Designing a minibinder for a Chloroflexota FMN reductase-like protein

An arginine sits on a short strand of this target, flanked by helices, and the starting minibinder lays one of its own strands alongside it. The target is an NADPH-dependent FMN reductase-like domain-containing protein from Chloroflexota. All structures and binding effects described here come from computation, and none was measured at the bench.

Target sequence: MSDRLKVLAISGSVRESSFNTALLKAASELTGSEFEFEFYDGIAQLPIFSQELEGTNRPKQATDLDEVIRATDAVLISTPEYNGSLPGGLKNLLDWGSRPYANGPFAGKPVAVISTSTGRYGGARAVEATSDILRHIGASVLNDRLTVASAQSKIDSEGVLRDDITKRSLAHIVERLRDLAKFGVAA

Starting binder: MKAIIKDNKLIVKDDDGNIIPLNGGYFLIVDEDGELYVPVSKDIDDLDEEDNKVKVTWEDDLDD

In silico complex, binder last:
Amino acid sequence: MSDRLKVLAISGSVRESSFNTALLKAASELTGSEFEFEFYDGIAQLPIFSQELEGTNRPKQATDLDEVIRATDAVLISTPEYNGSLPGGLKNLLDWGSRPYANGPFAGKPVAVISTSTGRYGGARAVEATSDILRHIGASVLNDRLTVASAQSKIDSEGVLRDDITKRSLAHIVERLRDLAKFGVAA
Amino acid sequence: MKAIIKDNKLIVKDDDGNIIPLNGGYFLIVDEDGELYVPVSKDIDDLDEEDNKVKVTWEDDLDD
């Protein structure tokens, strides 16, 4: 492992302006030189998973996803909550990331899941659902979870996180993810 | 009940000062007013209950 922890940031939103994308940007700016963030930007372009596409017809986008997940030390996912669960695009990403069976790029991968929304619960059900899927496909999911309510009062019109408690909580989660990645436990 | 983040760890104590184990993890919730809470129940359906949430402070913010 290099001196810097590589973190792949994945937003569950396909929207260009997303509060969950803003949380990920804030995470990268709040954490110091110990971390190197890379942002995944292919979720909207990822074809819908089908077993027929796993072989010689495998989309380049699925191969690219596999490569970036395998190359990173840890993954941070920030997702909106749609209909009490994770967005369909994120589910599709996880379907691709579960392949090949038992040896997908998420197997053993340290992952943290967070959420924000304009509502009062901040996406807690999406965090739970996403974490359950990740554990099922073999990821090492951080048990510590973060939800941020009323995103519109904490993230300004330029997409900048202004709320100090949210900043401190987000930094705490990223540091816990580092401990999971380095030591196999978040002590 | 009190909850404190110290040295990048969440510590929850009951009213008698006993540490409550957080085996299986915890939710950190930043609420509508920007205050940080942890629920005492792991049941997601209990997240909205008033007596289910414990306010979290950082040790650096406490008056000694």

Binder residues 26 to 30 pair backbone to backbone with the target from Arg145 to Ala149. On one side, the binder's Ile5 and Asn8 meet the target's His172 helix. On the other, its Ile44 and Asp45 meet the helix carrying Arg125. The binder has 64 residues, so every residue numbered above 100 belongs to the target. Each variant is built on the baseline, the best design so far, and compared with it.

1. The binder's Val30 hydrogen-bonds through its backbone to Thr147 and Ala149, and rests against Val148 and Lys154. Which way does affinity move with Val30Lys? Prediction: downward. The variant has no reliable binding pose, and the baseline stays. A likely reason is that lysine replaces a compact, strand-friendly side chain and brings positive charge close to the target's Lys154.

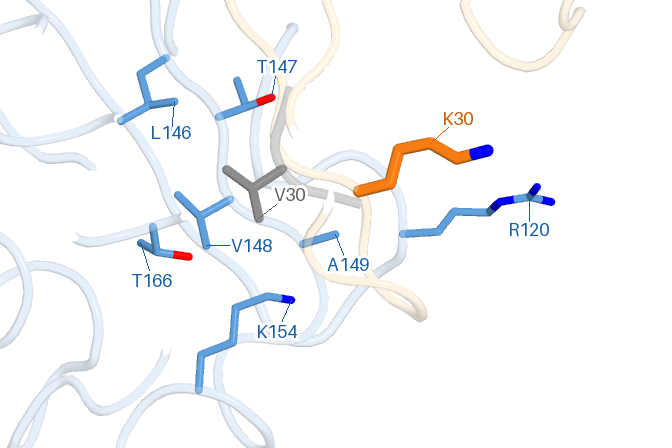
Val30Lys overlaid on the baseline pose near Val148 and Lys154, with the old side chain gray, the new one orange and target residues blue. Each close-up shows one of several predicted models, with close polar atoms joined by dashes; some don't hold up in repeat predictions, and the text doesn't count them.

2. Gly25, in a binder loop, only grazes Asn143, Asp144 and Arg145, while Leu36 brushes Ile165 and Ser169. What is the expected outcome of Gly25Arg/Leu36Met? Prediction: probably diminished binding. Neither new residue makes a firm contact. Val30 shifts from Lys154 to Ile165, and Ile44 leaves Glu128. The loop may need glycine's flexibility, but either mutation could be responsible, and both are dropped.

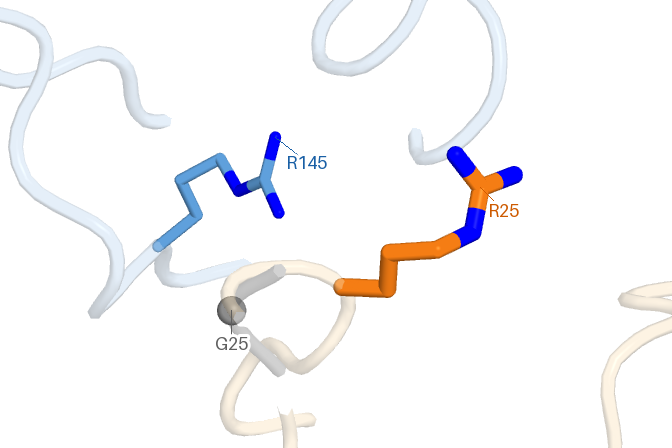
Gly25Arg beside the target's Arg145, with the old binder overlaid on the new pose.

3. The binder's Glu32 leans on Arg120, and its Asp61 forms a salt bridge with Arg168. Does Glu32Asp/Asp61Ser give better affinity than the baseline? Prediction: no, poorer affinity. Asp32 keeps the Arg120 contact and adds a hydrogen bond to Ser150, but Ser61 has no lasting partner. The lost charge pair may outweigh the new bond, though the mutations are not tested separately. The baseline stands.

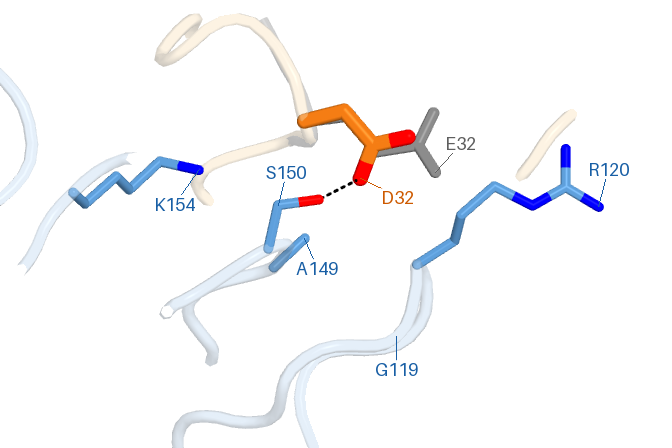
Glu32Asp with the target's Arg120, Ser150 and Lys154.

4. The binder's Leu36 lies lightly against Ile165 and Ser169. Its Asp48 forms a salt bridge with Arg120 and both touches and hydrogen-bonds to Tyr121. Judge Leu36Arg/Asp48Tyr: does binding drop? Prediction: yes, it drops sharply. No convincing pose emerges, and the pair is discarded. Removing an acid and adding a base plausibly suits this arginine-rich surface poorly.

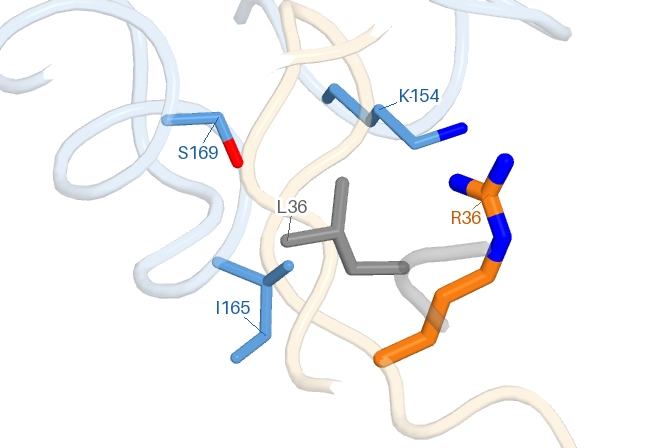
Leu36Arg overlaid on the baseline pose near the target's Lys154, Ile165 and Ser169.

5. Neither the binder's loop residue Asn23 nor its strand residue Pro39 keeps contact with the target. Would you expect Asn23Asp/Pro39Phe to destabilise the complex? Prediction: no, the complex is likely stabilised. Asp23 makes a backbone hydrogen bond to Asn143, while Phe39 stays clear of the target. Nearby, Tyr26 gains contact with Asn143 and a backbone bond to Arg145, and Leu28 settles against Leu146. Taking proline out of a strand may steady the binder's sheet, though the credit belongs to the pair. This becomes the baseline.

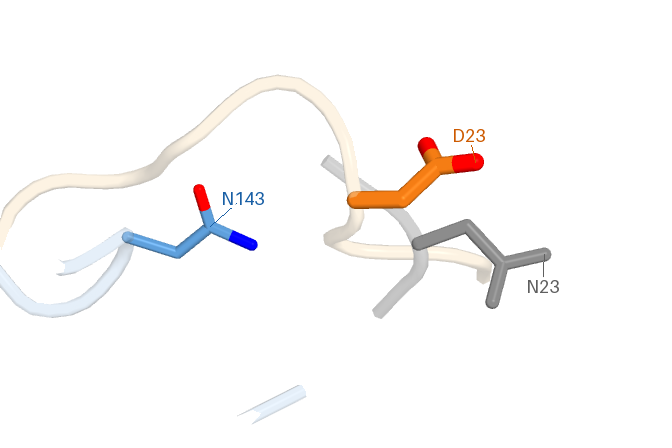
Asn23Asp next to the target's Asn143.

6. Phe27, in the binder's pairing strand, spreads across Ala124, Val127, Glu128, Arg145 and Thr147. Quick check on Phe27Ile: gain, loss, or wash? Prediction: gain. Ile27 touches only Arg145, and Asn8 loses a hydrogen bond to Asp179, so the contacts do not explain the result. Isoleucine's branched side chain favors strands and may fit here more easily than a ring. Ile27 joins the baseline.

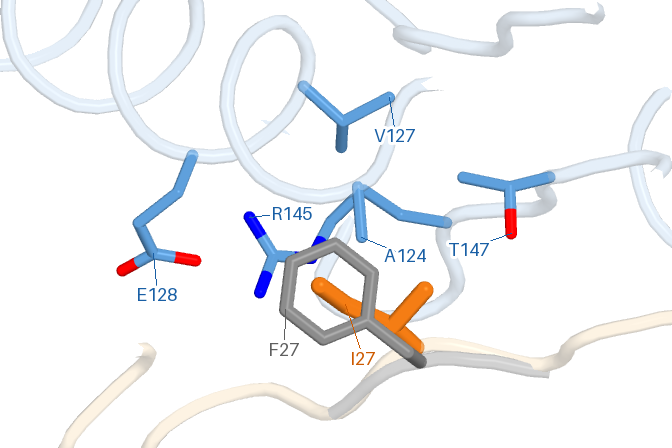
Phe27Ile among the target's Ala124, Val127, Glu128, Arg145 and Thr147.

7. The binder's Ile5 rests on His172. Its Leu28 touches Leu146 and pairs through its backbone with Arg145 and Thr147. In which direction does Ile5Leu/Leu28Tyr move affinity? Prediction: downward. Leu5 still meets His172. Tyr28 keeps the old contacts, reaches Asp144, His172 and Ile173, and hydrogen-bonds to His172, while Trp58 loses touch with that histidine. The hydroxyl may be awkward in this partly greasy spot, or Leu5 may suit its strand less well. Neither is kept.

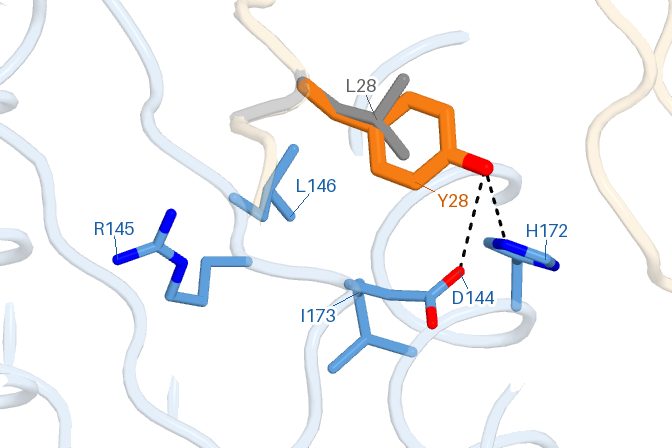
Leu28Tyr with the target's Asp144, Leu146, His172 and Ile173.

8. The binder's Ile4 makes no regular target contact, and its Lys53 only skims Tyr121. What should we expect from Ile4Val/Lys53Leu? Prediction: probably unchanged binding. Both new residues remain peripheral. Asp48 trades its Tyr121 contacts for a salt bridge with Arg125, perhaps an even exchange. The baseline is unchanged.

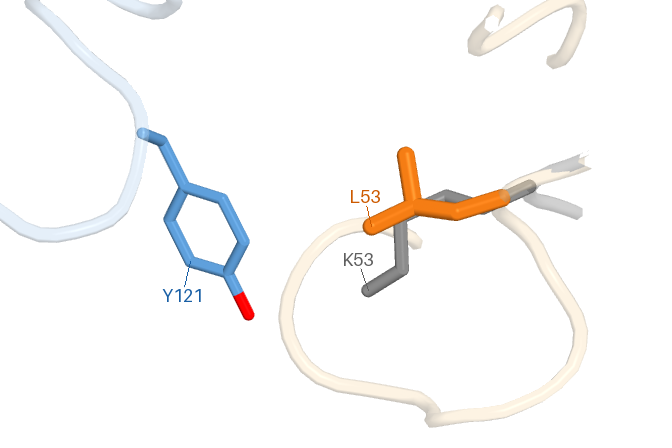
Lys53Leu, from the double mutant, near the target's Tyr121.

9. Now the binder's Lys53, at the fringe of Tyr121, changes alone. Does Lys53Leu beat the baseline's affinity? Prediction: no, about equal affinity. Leucine skims Tyr121 much as lysine does, and Asp48 no longer lies against that ring. Position 53 seems too remote for this swap to matter, and lysine stays.

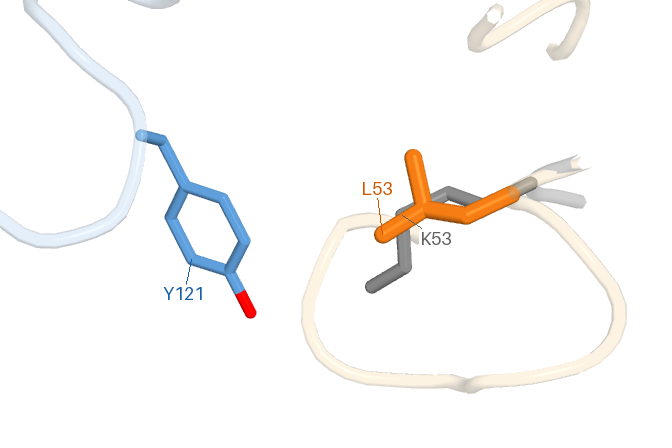
Lys53Leu as a single mutation near the target's Tyr121.

10. The binder's Gly25 sits loosely by Asn143 and Arg145, and its Ile27 leans on Arg145. Does binding drop with Gly25Arg/Ile27Gln? Prediction: yes, it drops steeply. Arg25 forms salt bridges with Glu128 and Asp132, but also presses on Arg145 and approaches the like-charged Arg135. Gln27 touches Arg145 and hydrogen-bonds to its backbone. Meanwhile, Tyr26 loses a backbone bond to Arg145, and Ile44 leaves Ala124. The new polar contacts apparently come at the expense of the existing fit, and both mutations are rejected.

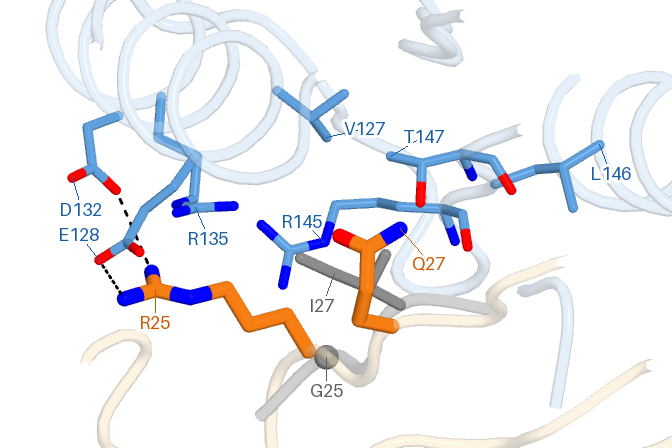
Gly25Arg/Ile27Gln with the target's Glu128, Asp132, Arg135 and Arg145.

11. The binder's Val30 pairs with Thr147 and Ala149 and now nestles against Val148, Lys154 and Ile165. Asp31 makes a backbone hydrogen bond to Lys154. Would Val30Thr/Asp31Glu destabilise the complex? Prediction: yes, it is likely destabilised, and by a lot. The variant finds no dependable pose and is set aside. Threonine has valine's shape but adds a hydroxyl, so, as with lysine, polarity may be unwelcome here. Glu31 could also contribute.

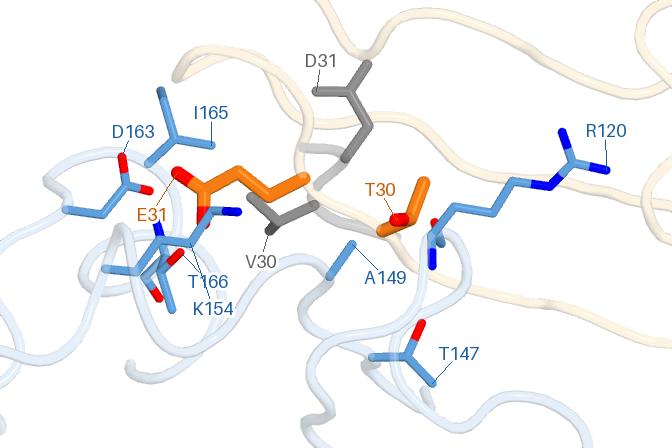
Val30Thr/Asp31Glu overlaid on the baseline pose near the target's Thr147, Ala149, Lys154 and Ile165.

12. In the current baseline, the binder's Asp23 hardly reaches Asn143, and Ile27 rests on Arg145. Is Asp23Asn/Ile27Tyr a gain, a loss, or a wash? Prediction: a large loss. Asn23 makes a backbone hydrogen bond to Asn143, so that bond does not require aspartate. Tyr27 touches Val127 and Arg145, and Glu32 regains Arg120. The result fits the idea that position 27 prefers isoleucine to a ring, although the lost charge at 23 may matter too. The baseline holds.

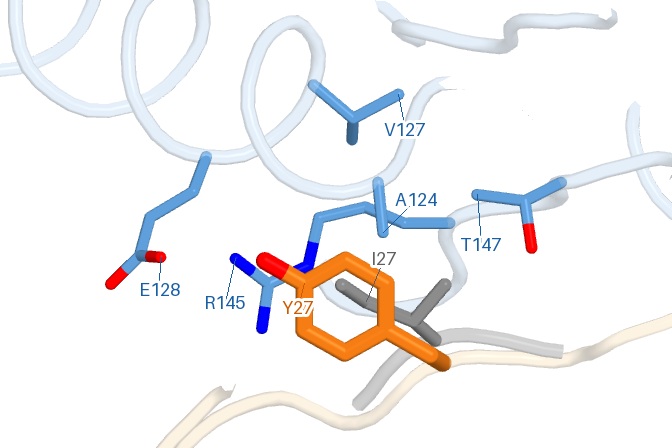
Ile27Tyr among the target's Ala124, Val127, Glu128, Arg145 and Thr147.

13. The binder's Ile4, which has no steady target partner, now changes alone. Which way does affinity move with Ile4Val? Prediction: nowhere; it stays put. Val4 is just as detached, and this conservative swap is not adopted. The salt bridge between Asp61 and Arg168 disappears, which suggests that it is not essential.

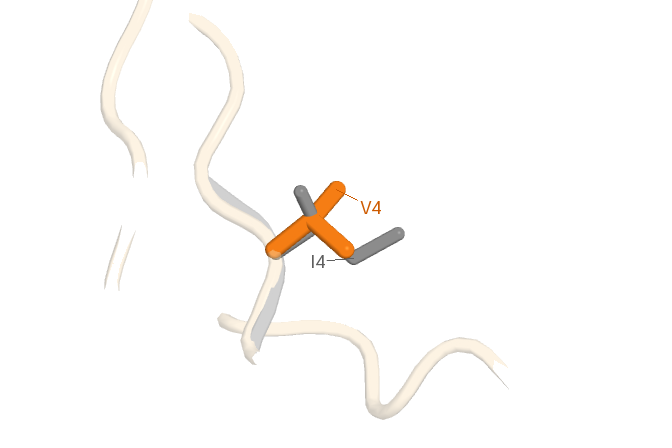
Ile4Val, with no target residue near enough to draw.

14. The binder's Tyr26 lies against Asn143 and Asp144, hydrogen-bonds to Asp144, and pairs with the backbone of Asn143 and Arg145. Leu28 touches Leu146 and pairs with Arg145 and Thr147. What is the expected outcome of Tyr26Phe/Leu28Phe? Prediction: probably improved binding. Phe26 gives up the Asp144 hydrogen bond but keeps the rest. Phe28 preserves the strand pairing and covers Asp144, Leu146 and His172. A plain ring may fill this space without the cost of burying tyrosine's hydroxyl, though neither mutation is tested alone. Both enter the baseline.

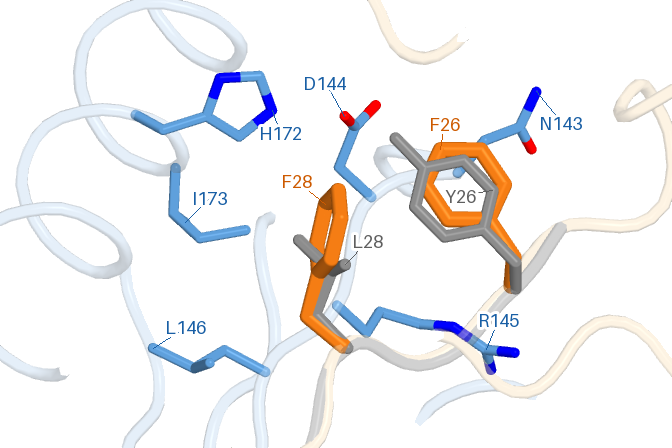
Tyr26Phe/Leu28Phe with the target's Asn143, Asp144, Leu146 and His172.

15. Leu22, in a binder loop, makes only glancing contact with Asn143. Does Leu22Tyr offer better affinity than the baseline? Prediction: no, far poorer affinity. Tyr22 lies against Asn143 and hydrogen-bonds to its side chain and backbone, and Leu47 reaches Ala124. However, Phe26 no longer rests on Asn143 and Asp144. The new ring seems to displace a more useful neighbor, so Leu22 stays.

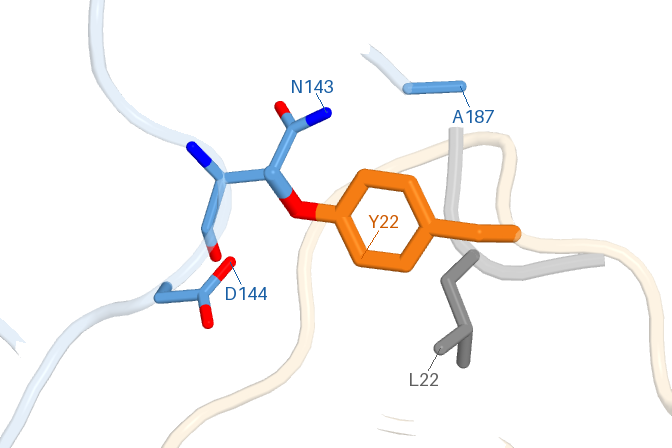
Leu22Tyr near the target's Asn143, Asp144 and Ala187.

The best design is variant 14, which carries Asn23Asp/Tyr26Phe/Phe27Ile/Leu28Phe/Pro39Phe. It is predicted to bind far better than the starting design, and its modelled interface is well defined.

Final binder: MKAIIKDNKLIVKDDDGNIIPLDGGFIFIVDEDGELYVFVSKDIDDLDEEDNKVKVTWEDDLDD

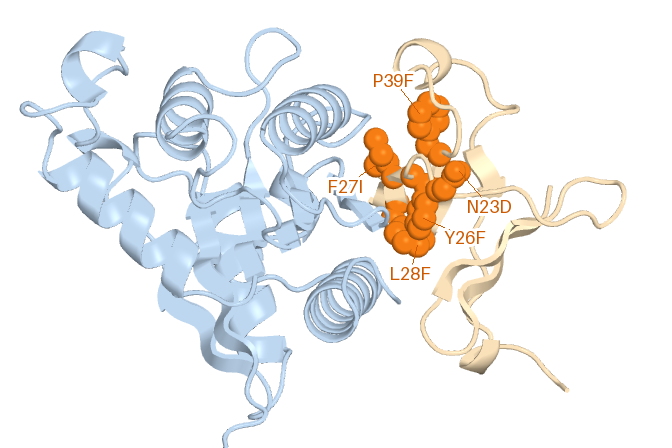
The final complex, with the target pale blue, the binder pale orange and side chains that differ from the start as orange spheres.

So what does this target want? The predictions favor a binder strand that pairs with the target's backbone from Asn143 to Ala149 and carries nonpolar side chains. That means phenylalanine at 26 over Asn143 and Asp144, isoleucine at 27 against Arg145, phenylalanine at 28 between Leu146 and His172, and valine at 30 against Val148, Lys154 and Ile165. Asp23 and Phe39 are favored as a pair, perhaps for indirect reasons.

Around that strand, the best model keeps the binder's Ile5, Asn8 and Trp58 on His172, and its Ile44 on the Arg125 helix. Acids face the target's arginines, with Asp45 at Arg125 and Asp61 at Arg168, while Asp48 hydrogen-bonds to Tyr121. The swaps tried at 4 and 53 make little predicted difference.

The predictions argue against polar residues at 30, rings or glutamine at 27, tyrosine at 22, and added positive charge at 25 or 36, although most of these come from paired mutations. Extra hydrogen bonds and salt bridges often accompany weaker predicted binding here, so the models favor protecting the fit of the central strand first.